User: The target is a DUF3127 domain-containing protein from Parabacteroides.

Target sequence: MANTITGKIAYIGPIQQIPSKNGGNPFVKREIVIDSTRFDPYTGERDKFENFPLFEFSGDKCADLDNFQVNDVVTVSFDIQGRKWVDAEGKTKYINSVRGYKIEARQQRIPQPAPQQQVVYQHQQPAYNPPMPPDFPPPPQDEPPF

Starting minibinder: GEEDDEEYTAEEIIDLFADFFYNYFGDPQDAEDFLASFLQFLEQQGGKMTLDQAFKYAFDIIDYYANQ

All structures and binding outcomes here are computed predictions, not measurements.

The first step edits the binder from D to Y at position 5, Q to N at 45 and F to M at 55. D5 has no steady contact, loop residue Q45 hydrogen-bonds to target Q16, and F55 in helix 3 rests on target W85. Which way does predicted affinity shift?

Advisor: Upward, so this becomes the parent sequence. Y5 makes no steady contact either, and N45 keeps the hydrogen bond. M55 reaches target I95 as well as W85. Flexible methionine may suit that hydrophobic patch, though no edit can be credited alone.

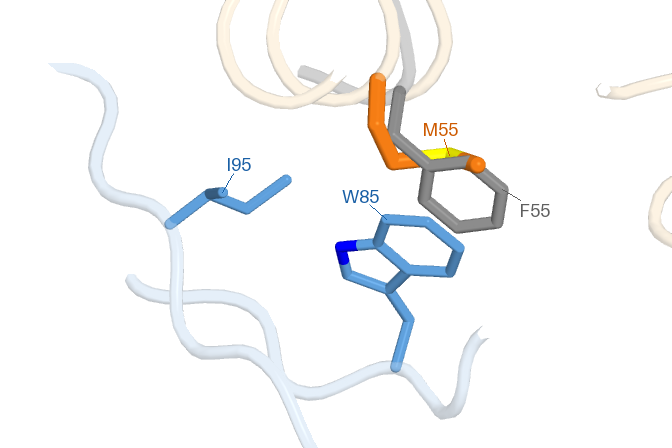
F to M at binder position 55 beside target W85 and I95, with the old side chain gray, the new orange and target residues blue. The close-ups each come from a single predicted structure, whose polar contacts are dashed; the discussion ignores those that don't recur across predictions.

User: Next is Y to F at position 64 in helix 3. Y64 lies against target P26, F27, S58 and G59 and hydrogen-bonds to P26's backbone. What is the expected effect?

Advisor: It is expected to diminish binding. F64 loses the hydrogen bond and the S58 contact, suggesting that the hydroxyl helps anchor this particular pose.

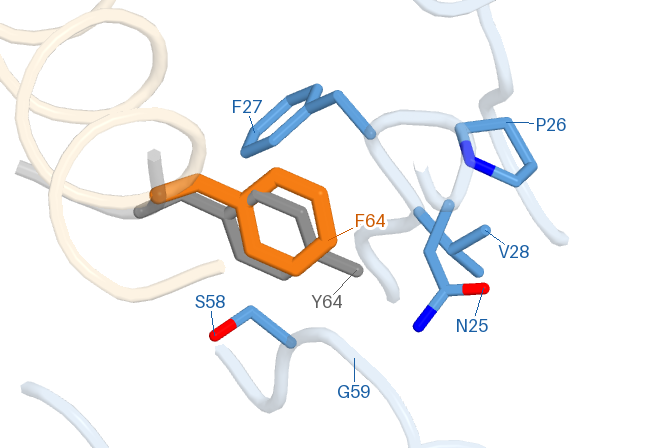
Y to F at binder position 64, near target P26, F27, S58 and G59.

User: Pair Y to F at position 64 with Y to T at 57, where the helix 3 tyrosine leans on target K29. Is binding better or worse than with the parent sequence?

Advisor: Far worse, by prediction, with no reliable placement of the binder. Short, branched threonine probably cannot replace the ring against K29.

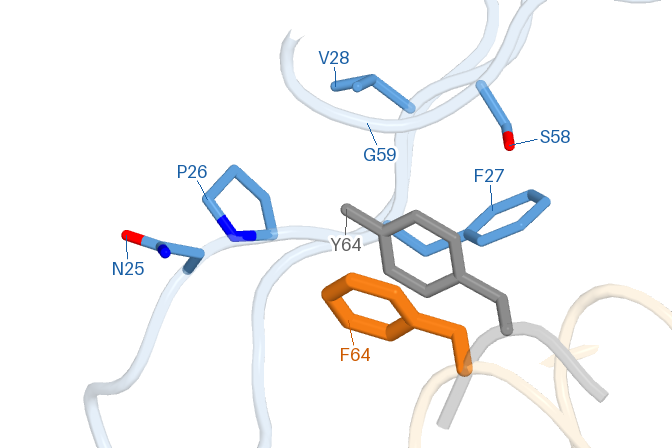
Y to F at binder position 64, with target N25 through V28.

User: Take N to R at position 23 in helix 1 and Q to K at 53 in helix 3. Neither old residue has a steady contact. Does binding weaken or strengthen?

Advisor: It weakens in the model. R23 only grazes target P145, and K53 finds no partner. Binder Q44 loses target I18, but the contacts offer no clear cause.

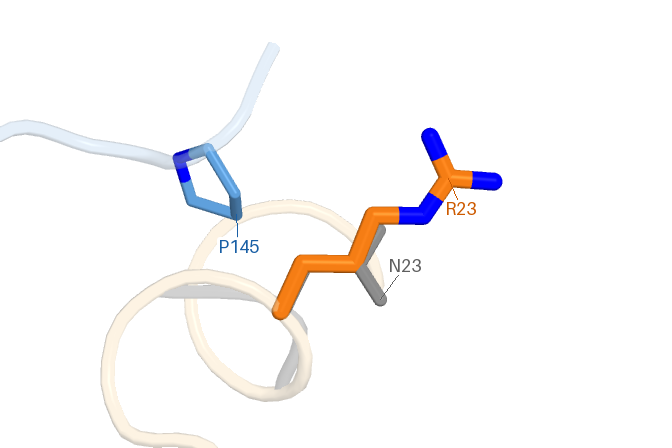
N to R at binder position 23 near target P145, with the old binder laid onto the new pose.

User: Now Q to W at position 44 and K to H at 56. Q44 in helix 2 touches target I18. K56 in helix 3 forms a salt bridge with target E56 and meets I95, N96 and S97. What is the impact?

Advisor: Predicted binding strength decreases sharply, and no dependable pose emerges. Either new ring might fit poorly where a flexible chain sat.

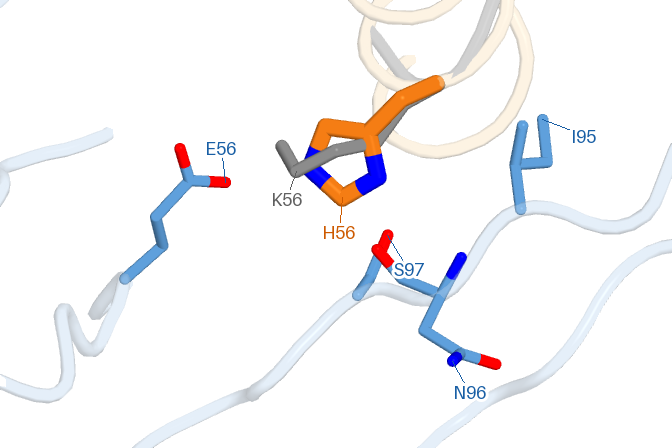
K to H at binder position 56 near target E56 and I95, with the variant laid onto the earlier pose.

User: This step combines D to E at position 4, N to R at 23 and Y to F at 64. Loop residue D4 pairs with target K93, N23 is free, and Y64 bonds to target P26. Which way does affinity move?

Advisor: Steeply downward, in the prediction. E4 loses the salt bridge, R23 finds no partner, and F64 keeps only target P26 and F27. Losing two polar anchors may compound the cost.

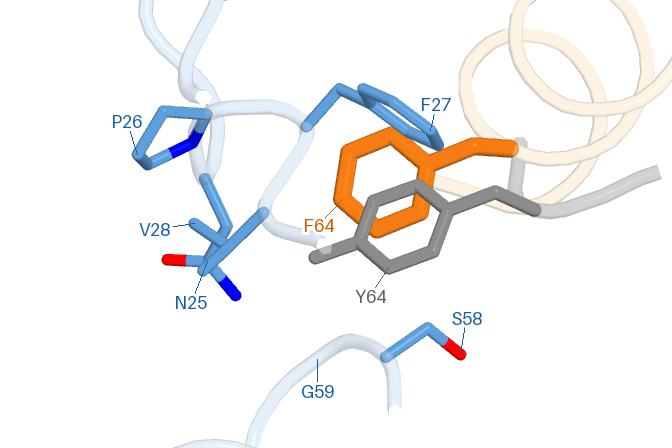
Y to F at binder position 64, beside target P26 and F27.

User: What is expected from M to L at position 55 and Y to H at 57? M55 covers target W85 and I95, and Y57 meets target K29.

Advisor: Greatly diminished binding, with no trustworthy pose. Both steps replacing Y57 fare badly, hinting that its large ring matters, although neither isolates it.

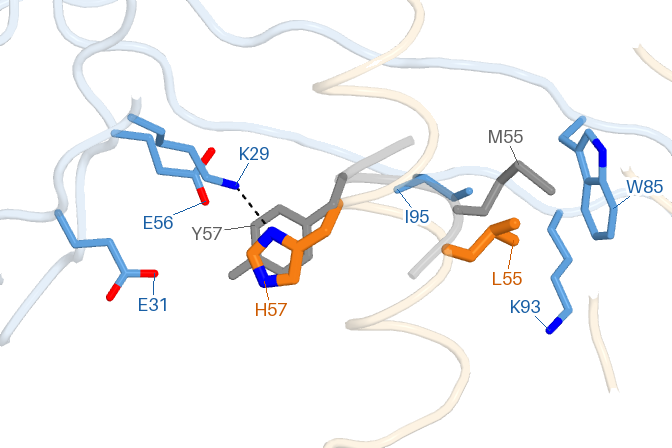
M to L at binder position 55 and Y to H at 57, near target K29, W85 and I95.

User: Consider F to G at position 41, D to E at 52 and D to Y at 63. F41 in helix 2 contacts target I18, F27 and K29. In helix 3, D52 pairs with target K93 and touches I95, while D63 pairs with target R83 and R99. Better or worse?

Advisor: Predicted binding is much worse, and the pose is uncertain. Glycine removes a hydrophobic anchor and can loosen a helix, while tyrosine removes the charge facing two arginines. Either could be responsible.

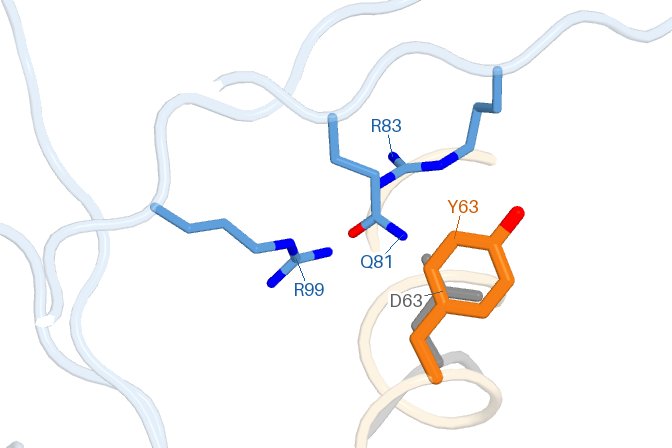
D to Y at binder position 63, near target Q81, R83 and R99.

User: Does I to V at position 14 weaken or strengthen binding? I14 in helix 1 has no steady target contact.

Advisor: It is predicted to weaken it. V14 has no steady contact either, so the effect is probably indirect, perhaps through looser packing within the binder.

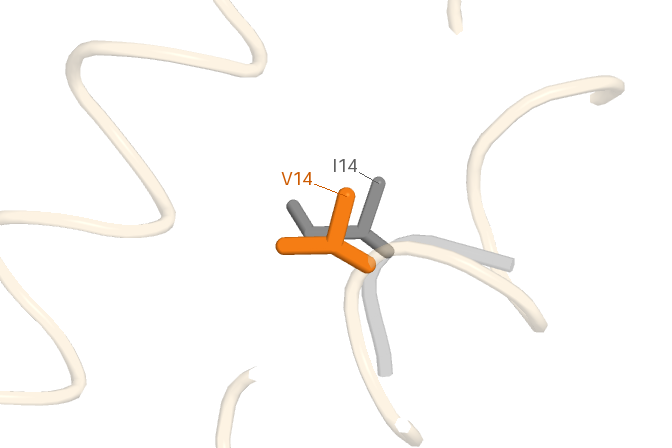
I to V at binder position 14, with no target residue close enough to draw.

User: Next come F to W at position 17, F to Y at 41 and Q to H at 44. F17 in helix 1 brushes target W85, F41 contacts target I18, F27 and K29, and Q44 touches I18. What is the impact?

Advisor: Modelled binding strength decreases greatly. W17 and H44 keep the old contacts, while Y41 trades packing against K29 for a hydrogen bond. Binder N45 loses target Q16 and binder Y57 loses K29, so the added hydroxyl may disturb its neighbours.

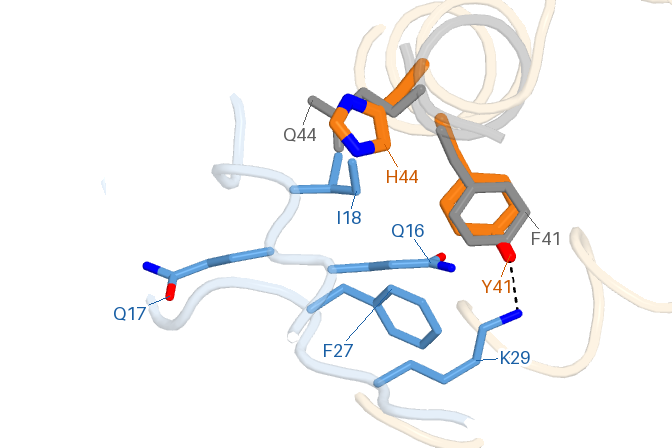
F to Y at binder position 41 and Q to H at 44, near target Q16, I18, F27 and K29.

User: Which way does F to S at position 20 shift affinity? F20 in helix 1 rests on target W85.

Advisor: Downward; affinity likely drops. Binder S20 hardly reaches W85. Binder F59 gains contact there, but apparently cannot make up for the lost aromatic surface.

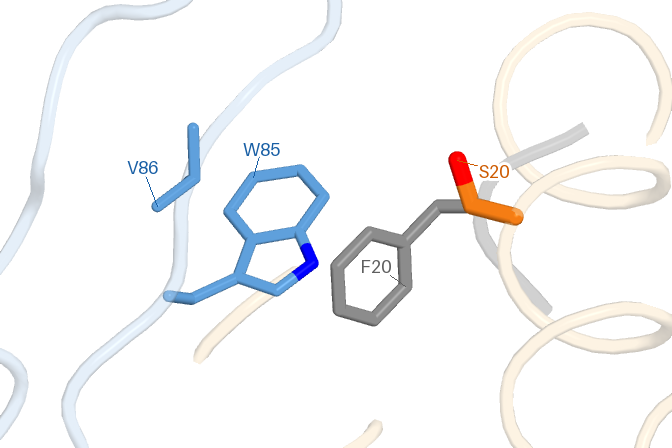
F to S at binder position 20, beside target W85 and V86.

User: What is expected from K to S at position 56 with Y to F at 64? K56 pairs with target E56 and lies along I95 to S97, while Y64 bonds to target P26.

Advisor: Enhanced binding is expected, making this the parent sequence. The pose shifts. Binder S56 only skims the target, and F64 sits against target S20, P26 and F27. Binder F41 and Q44 move from target I18 to Q16, and binder D52 loses its salt bridge. Since the edit at 64 loses alone, the small serine probably permits a seating that suits phenylalanine.

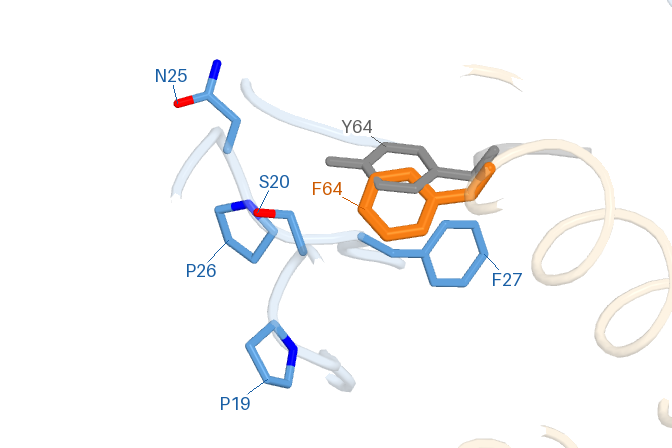
Y to F at binder position 64 near target S20, P26 and F27, with the old binder laid onto the new pose.

User: Now N to G at position 45. This loop asparagine touches target Q16 and hydrogen-bonds to it and E31. Better or worse?

Advisor: Better, by prediction, and it becomes the parent sequence. G45 just brushes target P14 and Q16, while binder F20 gains target A88 and binder F64 gains target P19. Glycine may let the loop relax, outweighing the lost hydrogen bonds.

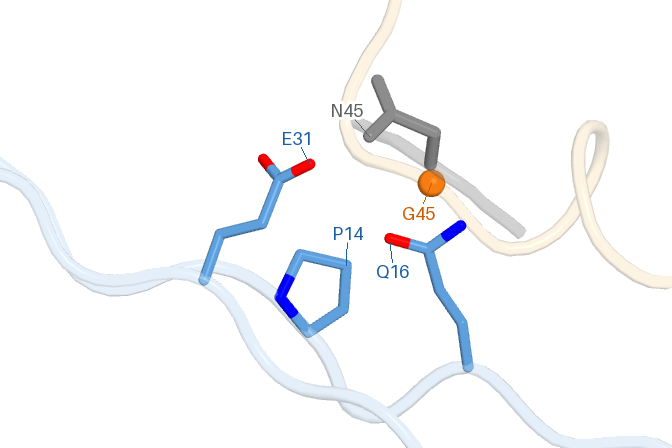
N to G at binder position 45, near target P14, Q16 and E31.

User: Take F to Y at position 41 and Y to F at 65. F41 contacts target Q16 through I18, F27 and K29, while Y65 in helix 3 meets target I18 and K21. Does binding weaken or strengthen?

Advisor: It weakens in the model. Y41 loses Q17 and K29, F65 swaps K21 for target S20 and F27, and binder F64 leaves target P19 and S20. Both steps with Y41 lose its packing against K29, suggesting the hydroxyl fits poorly, though neither tests it alone.

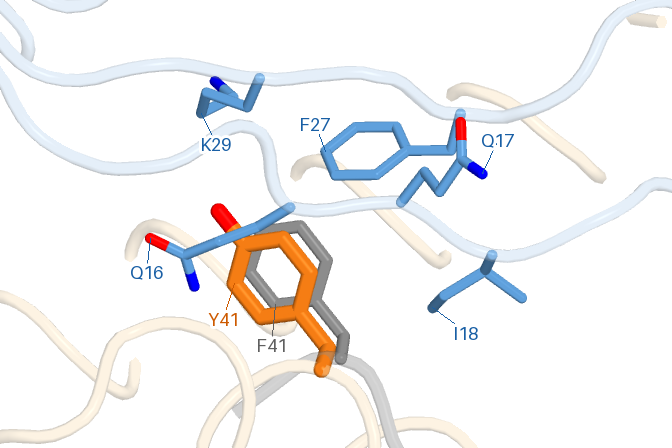
F to Y at binder position 41, among target Q16, Q17, I18, F27 and K29.

User: What is the impact of S to F at position 56, D to R at 63 and Y to Q at 65? S56 skims target E56, I95 and S97, D63 pairs with target R83, and Y65 meets target I18 and K21.

Advisor: Predicted binding strength decreases heavily, with no credible pose. Plausibly F56 crowds the interface, R63 repels target R83, and Q65 gives up aromatic packing.

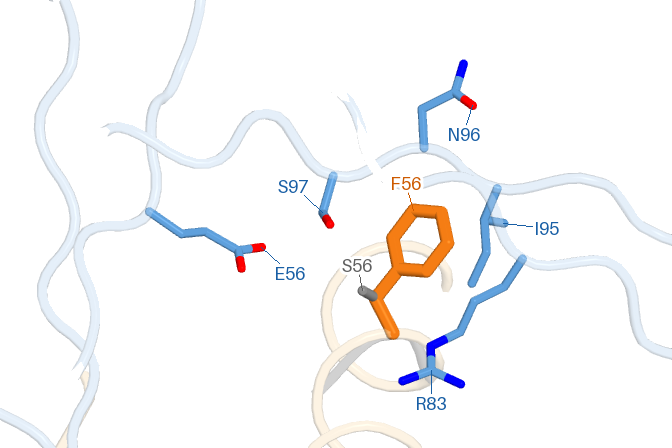
S to F at binder position 56 near target E56, R83 and I95, with the variant laid onto the earlier pose.

User: Consider F to W at position 20, L to S at 42 and Q to A at 44. F20 contacts target W85, D87 and A88. In helix 2, L42 grazes target Q16, while Q44 touches Q16 and bonds to Q17's backbone. Which way does affinity go?

Advisor: Far downward, as predicted. W20 bonds to target V86's backbone but loses A88, S42 still grazes Q16, and A44 loses the hydrogen bond. Binder M55, Y57 and I61 each lose a contact, perhaps because serine weakens the binder's core.

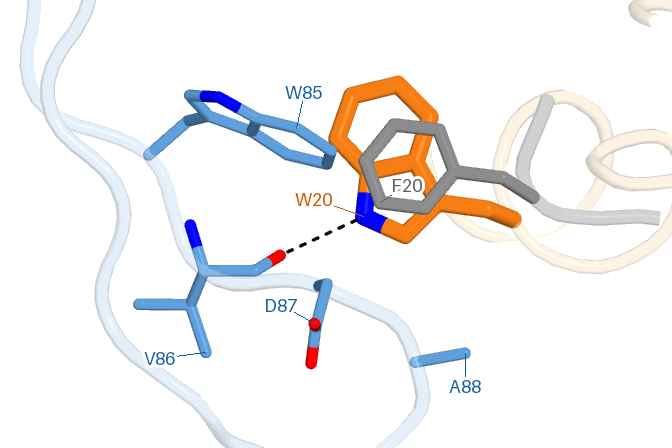
F to W at binder position 20, beside target W85 through A88.

User: Which design is best overall, and what does this target want?

Advisor: The best carries Y5, G45, M55, S56 and F64, and is predicted to bind far better than the start, with a confidently modelled interface.

Final sequence: GEEDYEEYTAEEIIDLFADFFYNYFGDPQDAEDFLASFLQFLEQGGGKMTLDQAMSYAFDIIDFYANQ

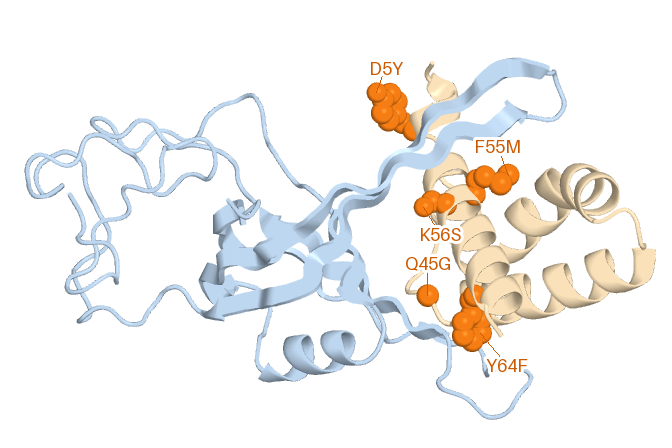
The final complex, with the target pale blue, the binder pale orange and side chains that differ from the start as orange spheres.

The predictions favor covering two hydrophobic patches. Binder F41, I61, F64 and Y65 cover the region around target I18 and F27, while binder F20, M55 and F59 gather around target W85. Between them, binder Y57 lies against target K29 and bonds to E31, and the acidic binder D60 and D63 pair with target R83, with D60 also reaching K29 and R99. Binder Q44 bonds to target Q17's backbone.

They also favor small residues at binder positions 45 and 56, with phenylalanine at 64 helping only alongside serine at 56. They disfavor shrinking binder I14 or F20 and, less certainly because those edits come in groups, replacing F41 or Y57, placing a ring at 56, or removing the negative charge at 63.